# Side-chain replacements in a nanobody against an archaeal exonuclease domain

The target, an exonuclease domain-containing protein from Archaeoglobi: MEGNLRKIQFLSVDLETTGLNQKKDEIIAIGAVPIVGTRIMAGESYYRLLRPEKFKFESMKFHGLDPARLKTANNFSEIAEEVVELLRGKVLVGYAVEIDYGFLKRALKKEGYKLENRRIDVIDFERAVCYILGERPVEKMSLDSLAKKYKIDVSYRHNALADAFITAQIFQFQLLKILKYGIKTINMLFDLLKRVERDRHYHIF

The starting binder, a 115-residue nanobody: QVQLVESGGGLVQAGGSLRLSCAASGFTNPIYSMAWYRQAPGKEREWVAAIYIQSGSLKYADSVKGRFTISRDNAKNTVYLQMNSLKPEDTAVYYCYVSSTYPYWGQGTQVTVSA

Predicted structure:
């Protein structure tokens, strides 16, 4: 079966950045957890702290990150090719994933690489799950609220790798649910996501 | 337990050669890349050469292209740096770097190139 969801290589990705402006702000941590079909590949995880180029350390605060480790960390240029290799052939999974994708795309472009991965946001996926189950989605979803819904432990939530792992677990539950409903290929999943997004835009609240 | 053991450093005259080795052991997770960095006294650490495991790609800093060759022995998880046509400006502590889930650094081996 072409595009069988149980054989698709996904990658749960989460970033820490100096801010939300993709043109001015920089990636300071990358966390990634591979997922093959419904199997989370925790032993193949990837975590990097990154030294920012333009960032004055004393003028900004980094939640949960050790300033001394940032100063001695690699810069993005030093790890760009291994990040490309990690991302190659993967469908990216994330919470607010378009933000992180934009940061990665810009940073890799500066290093001469083109990023073209397809993405799934677990927020959009949750809406699709609710749509096929006939459930009303919560209007304001968060990583915490999704983790609580699926009874996922968030007590260790301290860095981008931990958040990528929590997101991977949410995605795993969502994927198992749509498989039971008969959504079996990656194209069927993307078609569902597109249909749910289209129908949401036609609603007047 | 992860260990990186560097060897092959020493004192050599300009124009000479040295071969550095770094034996990596104790890795239970995949290795994504292996590299050499160097740091001269009073200078910042600089990247020298890398091998990327999935692609087999090799990359070199401009200052060492054509003189240095990185290679590895897959069976032993050992990375090498063949350094030819050595110059006094190549004098530094050379560090092995292995990228897995986390980055790992060796303790360093001194290379000294005399005029």
């Amino acid at each position: 079966m072409e595009g069988n969801l149980r054989k698709i290589q996904f990658l749960s990705v989460d970033l820490e950045t100096t801010g939300l402006n993709q043109k001015k702000d920089e990636i300071i941590a990358i966390g990634a957890v591979p997922i093959v079909g419904t199997r989370i590949m925790a032993g193949e995880s990837y975590y990097r702290l990154l030294r920012p180029e333009k960032f004055k350390f004393e003028s900004m605060k980094f939640h949960g990150l050790d300033p001394a480790r940032l100063k001695t960390a690699n810069n993005f240029s030093e790890i760009a090719e291994e990040v490309v290799e990690l991302l190659r052939g993967k469908v990216l999974v994330g919470y607010a994933v378009e933000i992180d994708y934009g940061f990665l795309k810009r940073a890799l472009k500066k290093e001469g690489y083109k990023l073209e991965n397809r993405r799934i946001d677990v927020i959009d996926f949750e809406r699709a799950v609710c749509y096929i189950l006939g459930e009303r989605p919560v209007e304001k979803m968060s990583l915490d609220s999704l983790a609580k819904k699926y009874k996922i432990d968030v007590s260790y939530r301290h860095n981008a790798l931990a958040d990528a792992f929590i997101t991977a677990q949410i995605f795993q539950f969502q994927l198992l649910k749509i498989l039971k409903y008969g959504i079996k290929t990656i194209n069927m999943l993307f078609d569902l996501l597109k249909r749910v997004e289209r129908d949401r835009h036609y609603h007047i609240f | 337990q992860v260990q990186l053991v560097e060897s092959g450093g020493g004192l050599v005259q300009a124009g000479g050669s040295l071969r550095l080795s770094c034996a990596a052991s104790g890795f239970t997770n995949p290795i994504y890349s292996m590299a050499w960095y160097r740091q001269a006294p009073g200078k910042e650490r600089e990247w020298v050469a890398a091998i990327y495991i999935q692609s087999g790609s090799l990359k070199y800093a401009d200052s060492v292209k054509g003189r240095f060759t990185i290679s590895r022995d897959n069976a032993k998880n050992t990375v090498y740096l063949q350094m030819n046509s050595l110059k006094p400006e190549d004098t530094a502590v050379y560090y092995c770097y292995v990228s897995s889930t986390y980055p790992y650094w060796g303790q360093g081996t001194q290379v000294t190139v005399s005029a």

Residues are numbered sequentially along each chain, without an antibody numbering scheme. The site on the target has a strand, Y46 to R48, preceded by a loop that includes G43, E44 and S45. Beside these lies an acidic helical face bearing E78, E81, E82 and E85, with T72 and N74 nearby. The binder's CDR1 meets the loop and the helix, CDR2 lies against the glutamates, CDR3 follows the strand, and framework residues reach T72 and N74.

All structures and binding changes here come from computer prediction, and none has been measured at the bench. Each candidate carries one replacement and is compared with the template, meaning the best design so far.

## S99R

S99R in the binder, compared with the template, produces much looser predicted binding. S99, in CDR3, hydrogen-bonds to the target's R48 and E82, linking the strand to the helix. Arginine could in principle pair with E82, but it is far longer than serine and brings positive charge toward R48. The candidate has no reliably modelled pose, so crowding and repulsion are only plausible explanations. S99 stays.

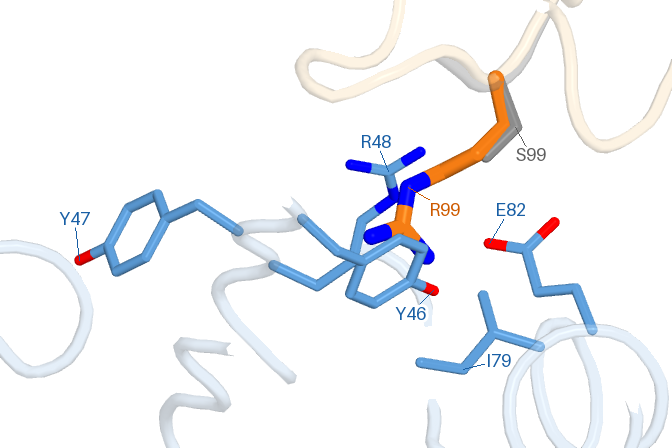
S99R laid onto the template's pose near target Y46, R48 and E82, with the old side chain in gray, the new one in orange and target residues in blue. Only one of the repeated predictions is pictured each time, with dashes for its possible hydrogen bonds; the discussion ignores those that don't recur across predictions.

## S55Y

With S55Y, predicted affinity for the target is about maintained. This CDR2 serine hydrogen-bonds to the target's E85 through both backbone and side chain. Tyrosine gives up those bonds and instead rests against E85 and the target's R88. The new packing may make up for the lost polar contacts, but with no clear advantage the template keeps serine.

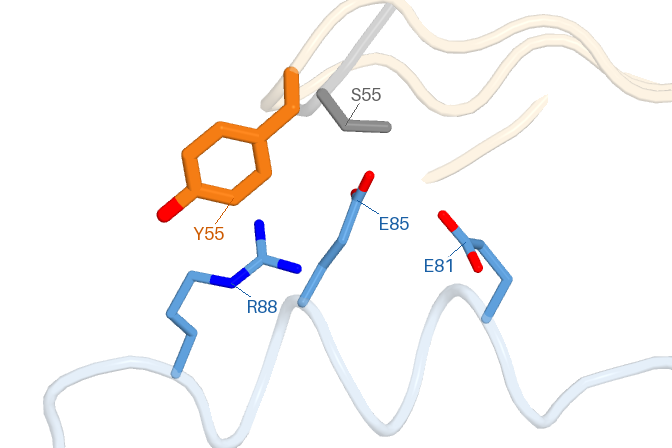
S55Y with target E81, E85 and R88.

## N29L

Following N29L, the target is expected to be bound less well than by the template. Asparagine at this CDR1 position lies against the target's G43, and so does leucine, so the contacts do not explain the decline. Glycine has no side chain for leucine to nestle against, and a polar residue may suit the spot better. N29 is retained.

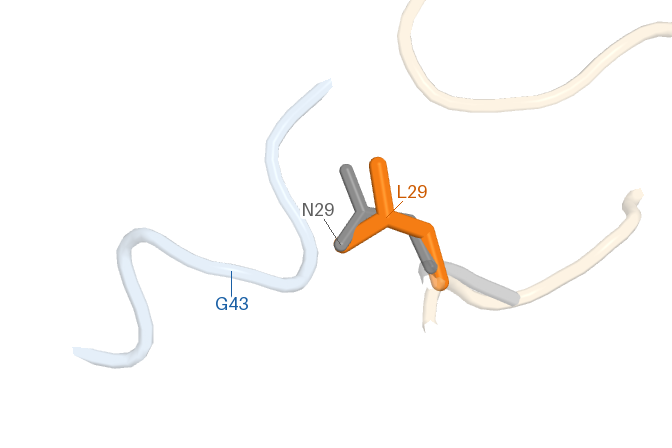
N29L beside target G43.

## Y52E

Introduce Y52E and what you get is a steep decline in predicted binding. The CDR2 tyrosine lies against the target's E81 and E82, offering them a broad, uncharged surface. Glutamate removes the ring and would set a negative charge among acidic neighbors. Either change could hurt, and the model cannot place this candidate with confidence. The template is unchanged.

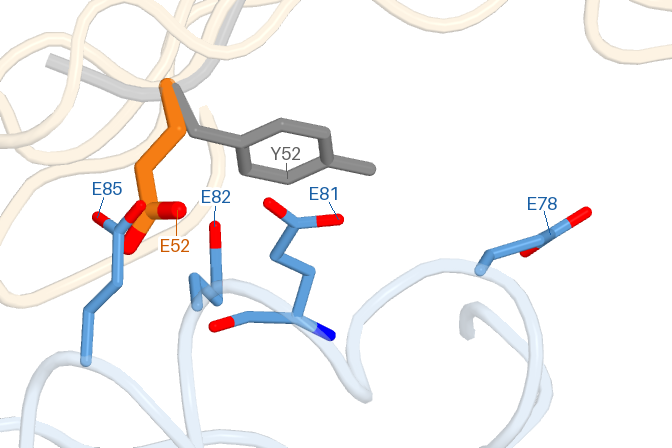
Y52E laid onto the template's pose, with target E78, E81, E82 and E85.

## P30T

Compared with the template, P30T produces tighter predicted binding. P30, in CDR1, rests on the target's E44. Threonine keeps that contact and adds a hydrogen bond between its own backbone and that of the target's G43. Elsewhere, binder Y32 now packs against target L86, and binder T101 gains a hydrogen bond to target S45.

Proline has no backbone NH and restricts the shape of a loop, so replacing it probably lets CDR1 settle more closely against the target. This candidate becomes the template.

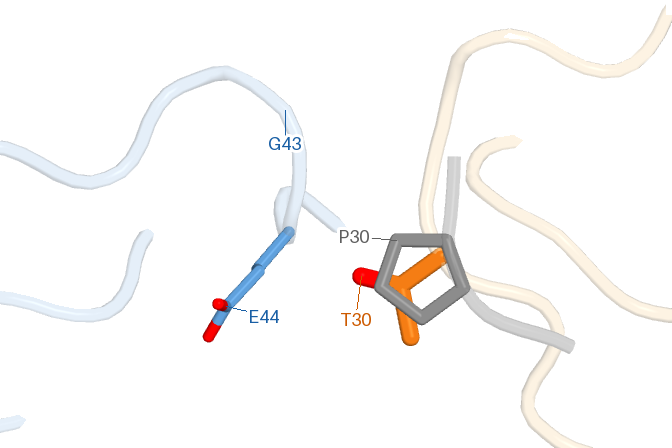
P30T with target G43 and E44.

## Y52H

For Y52H, computed affinity is greatly worsened. In the present template, binder Y52 covers the target's E81, E82 and E85. Histidine touches the same residues, although binder Q54 loses its contact with E85. That modest difference hardly explains so large a drop. Since glutamate and histidine both fare badly here, charge alone is an unlikely cause, and the position may need the breadth of the tyrosine ring. Y52 stays.

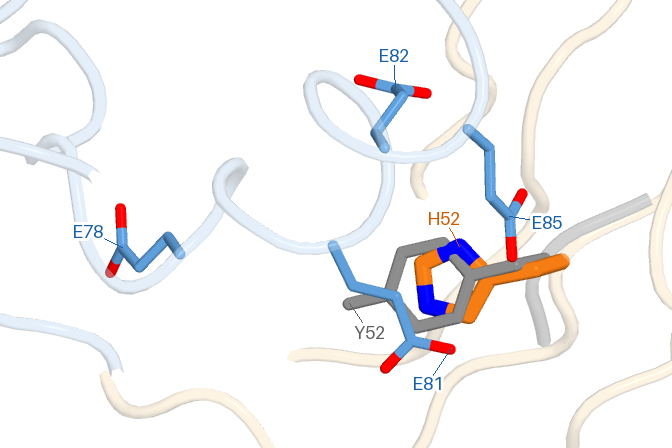
Y52H against target E78, E81, E82 and E85.

## S33K

After S33K, the target is predicted to be bound far more weakly than by the template. S33, in CDR1, hydrogen-bonds to the target's E82. Lysine forms a salt bridge with E82 and a hydrogen bond to the backbone of the target's E78. These contacts look attractive and do not account for the result. One possibility is that a long, charged side chain costs too much to fit and strip of water where a serine sat. The replacement is dropped.

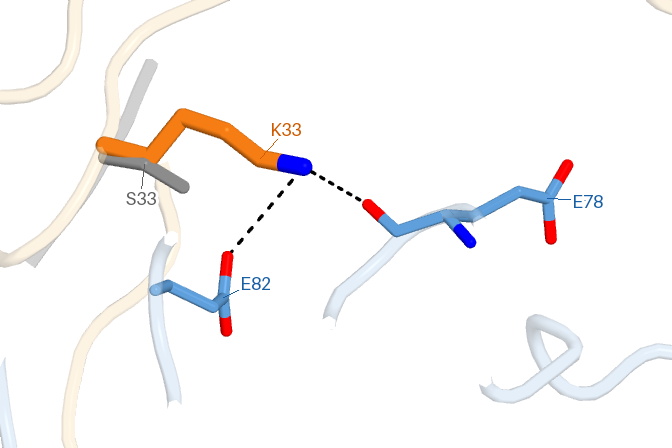
S33K with target E78 and E82.

## S57K

Make the S57K replacement and the model gives an improvement in binding. In the current template, this CDR2 serine only grazes the target's E81. Lysine is long enough to lie along that glutamate and form a salt bridge with it. Compare binder position 33, where lysine displaces an established hydrogen bond: here it gives up very little, which may be why the charge pairing pays. K57 joins T30 in the template.

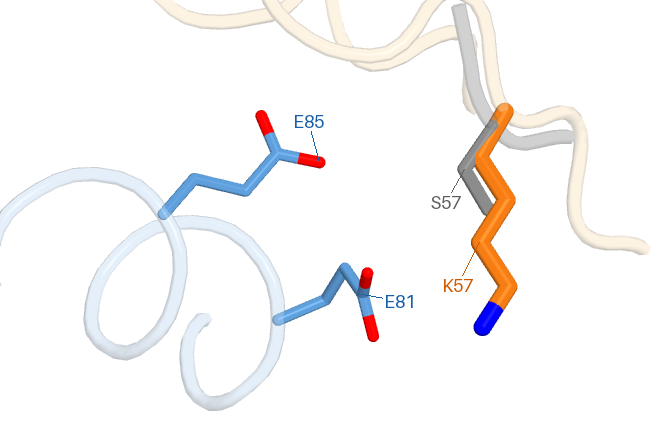
S57K with target E81 and E85.

## S33P

Set against the template, S33P produces much looser predicted binding. Proline removes the hydroxyl that bonds to the target's E82, along with the backbone NH, and may distort CDR1. No dependable pose emerges to distinguish these effects. Taken with the lysine result, this suggests that binder position 33 wants a small hydrogen-bonding side chain. Serine remains.

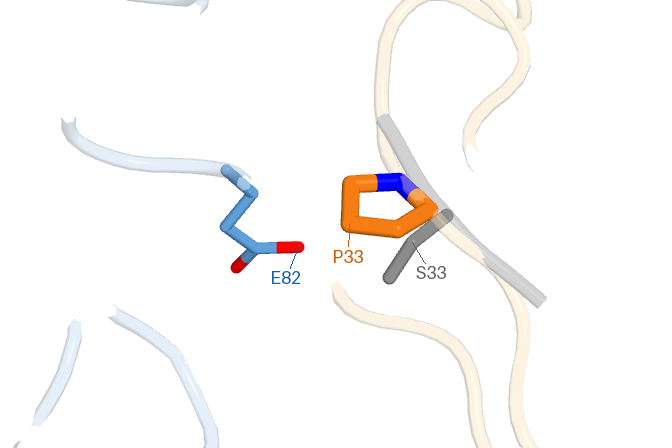
S33P laid onto the template's pose beside target E82.

## P103D

With P103D, predicted affinity for the target is improved. Proline at this CDR3 position lies against the target's R48, and aspartate does the same. A negative charge near arginine is chemically reasonable, but no salt bridge is modelled.

The new contacts appear elsewhere: binder Y32 packs against target E82, while in the binder's framework Y37 packs against target N74 and R45 hydrogen-bonds to it. The benefit may therefore come partly from a small resettling of the whole nanobody. D103 is carried forward with T30 and K57.

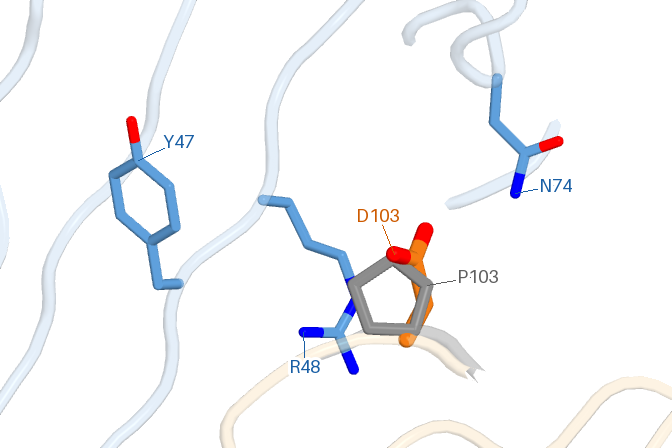
P103D with target Y47, R48 and N74.

## N29F

Following N29F, the target is expected to be held less well than by the template. Like asparagine and leucine, phenylalanine lies against the target's G43 and finds no further partner. Again the contacts leave the loss unexplained, but both an aliphatic and an aromatic replacement now point to a preference for the polar residue. N29 stays.

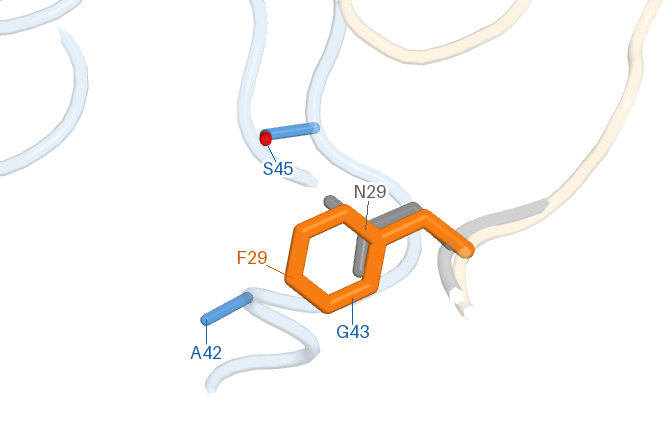
N29F near target A42, G43 and S45.

## Y32S

Introduce Y32S and the result is a sharp decline in computed binding. This CDR1 tyrosine hydrogen-bonds to the backbone of the target's E44 and packs against its Y46, E82 and L86, thereby spanning loop, strand and helix. Serine also has a hydroxyl, but it is so short that only a faint touch on E82 remains.

Binder R45 also ceases to sit near the like-charged target R51, a relief that evidently cannot make up for the missing ring. Y32 is kept.

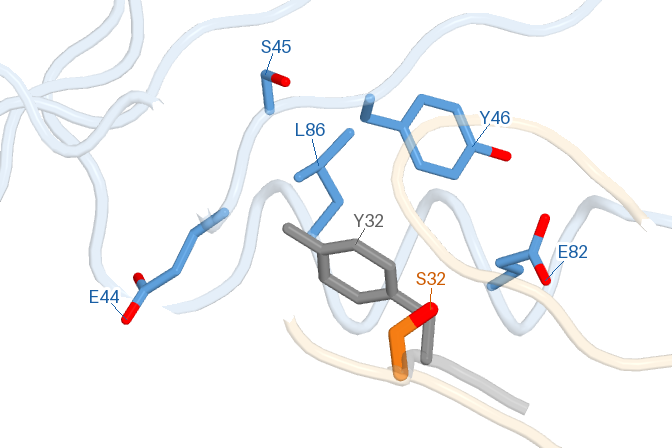
Y32S with target E44, S45, Y46, E82 and L86.

## S55K

S55K, when compared with the template, produces far looser modelled binding. Binder S55 hydrogen-bonds to the target's E85. Lysine might be expected to pair with that glutamate, but it lies against the target's R88 instead, placing positive charges close together. Tyrosine also lost the hydrogen bond at little predicted cost, albeit in an earlier template, so repulsion is the likelier cause. Even on an acidic face, the immediate neighbors matter. S55 remains.

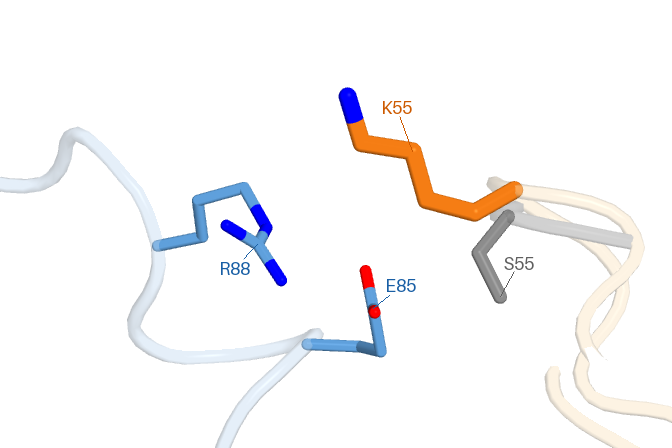
S55K with target E85 and R88.

## Y97Q

For Y97Q, predicted affinity is worsened. Y97, at the base of CDR3, hydrogen-bonds to the target's N74. Glutamine is capable of such a bond but is shorter and more flexible, and it makes no lasting contact with the target. Binder Y37 also loses its packing on N74, and binder R45 its hydrogen bond to it, suggesting that the tyrosine helps organize this corner of the interface. The template keeps Y97.

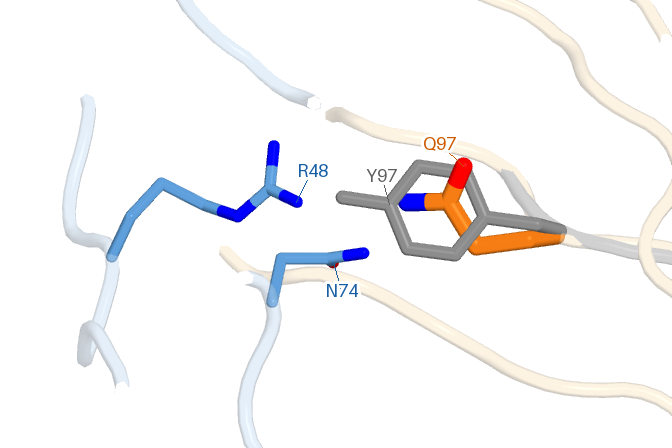
Y97Q with target R48 and N74.

## T30P

Following T30P, the target is predicted to be bound less well than by the template. The restored proline still touches the target's E44, but the backbone hydrogen bond to G43 disappears. So do the packing of binder Y32 on target L86 and the bond that binder T101 had gained to target S45. A new hydrogen bond from Y32 to the backbone of S45 apparently does not compensate. The reversal supports the value of threonine even with K57 and D103 present, and T30 stays.

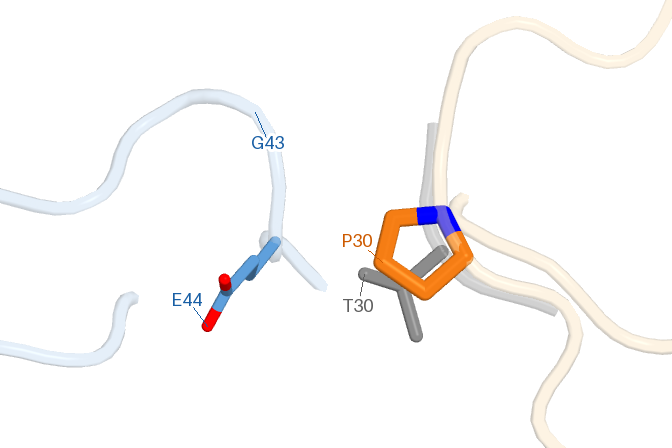
T30P with target G43 and E44.

## The resulting design

The best design overall is P30T/S57K/P103D. It is predicted to bind far better than the starting nanobody, and its interface is modelled with confidence.

Its sequence: QVQLVESGGGLVQAGGSLRLSCAASGFTNTIYSMAWYRQAPGKEREWVAAIYIQSGKLKYADSVKGRFTISRDNAKNTVYLQMNSLKPEDTAVYYCYVSSTYDYWGQGTQVTVSA

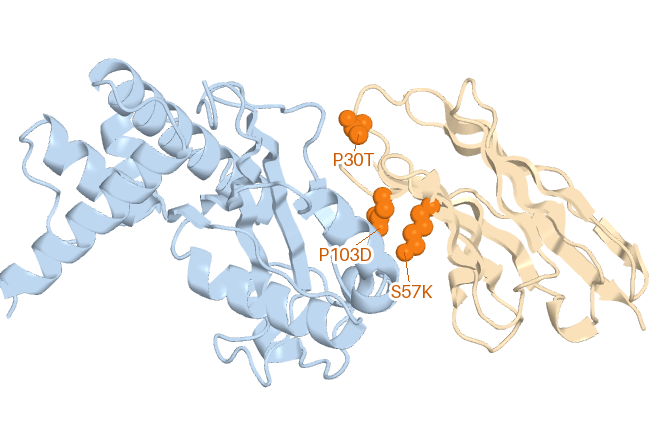
The whole final complex, with the target in pale blue, the binder in pale orange and the side chains that differ from the start as orange spheres.

## What this target wants from a binder

The predictions favor tyrosines at binder positions 32, 52 and 97: Y32 to span the target's loop, strand and helix, Y52 to cover the glutamates, and Y97 to reach N74. They favor small hydroxyl side chains at binder positions 33 and 99, which both bond to the target's E82. Binder S100 to Y102 follow the target's strand, largely through backbone hydrogen bonds, although no replacement tests them.

Around this core, the predictions favor threonine at binder position 30 for backbone pairing with target G43, lysine at 57 for a salt bridge with target E81, and aspartate at 103 beside target R48. Binder position 29 does best with its polar asparagine, while 55 accepts serine or tyrosine.

The modelled results argue against shrinking the tyrosines, against proline at binder position 30 or 33, and against leucine or phenylalanine at 29. Positive charge needs careful placement: it is favored at binder position 57 but strongly disfavored at 33, 55 and 99, where it probably lacks room or meets a target arginine.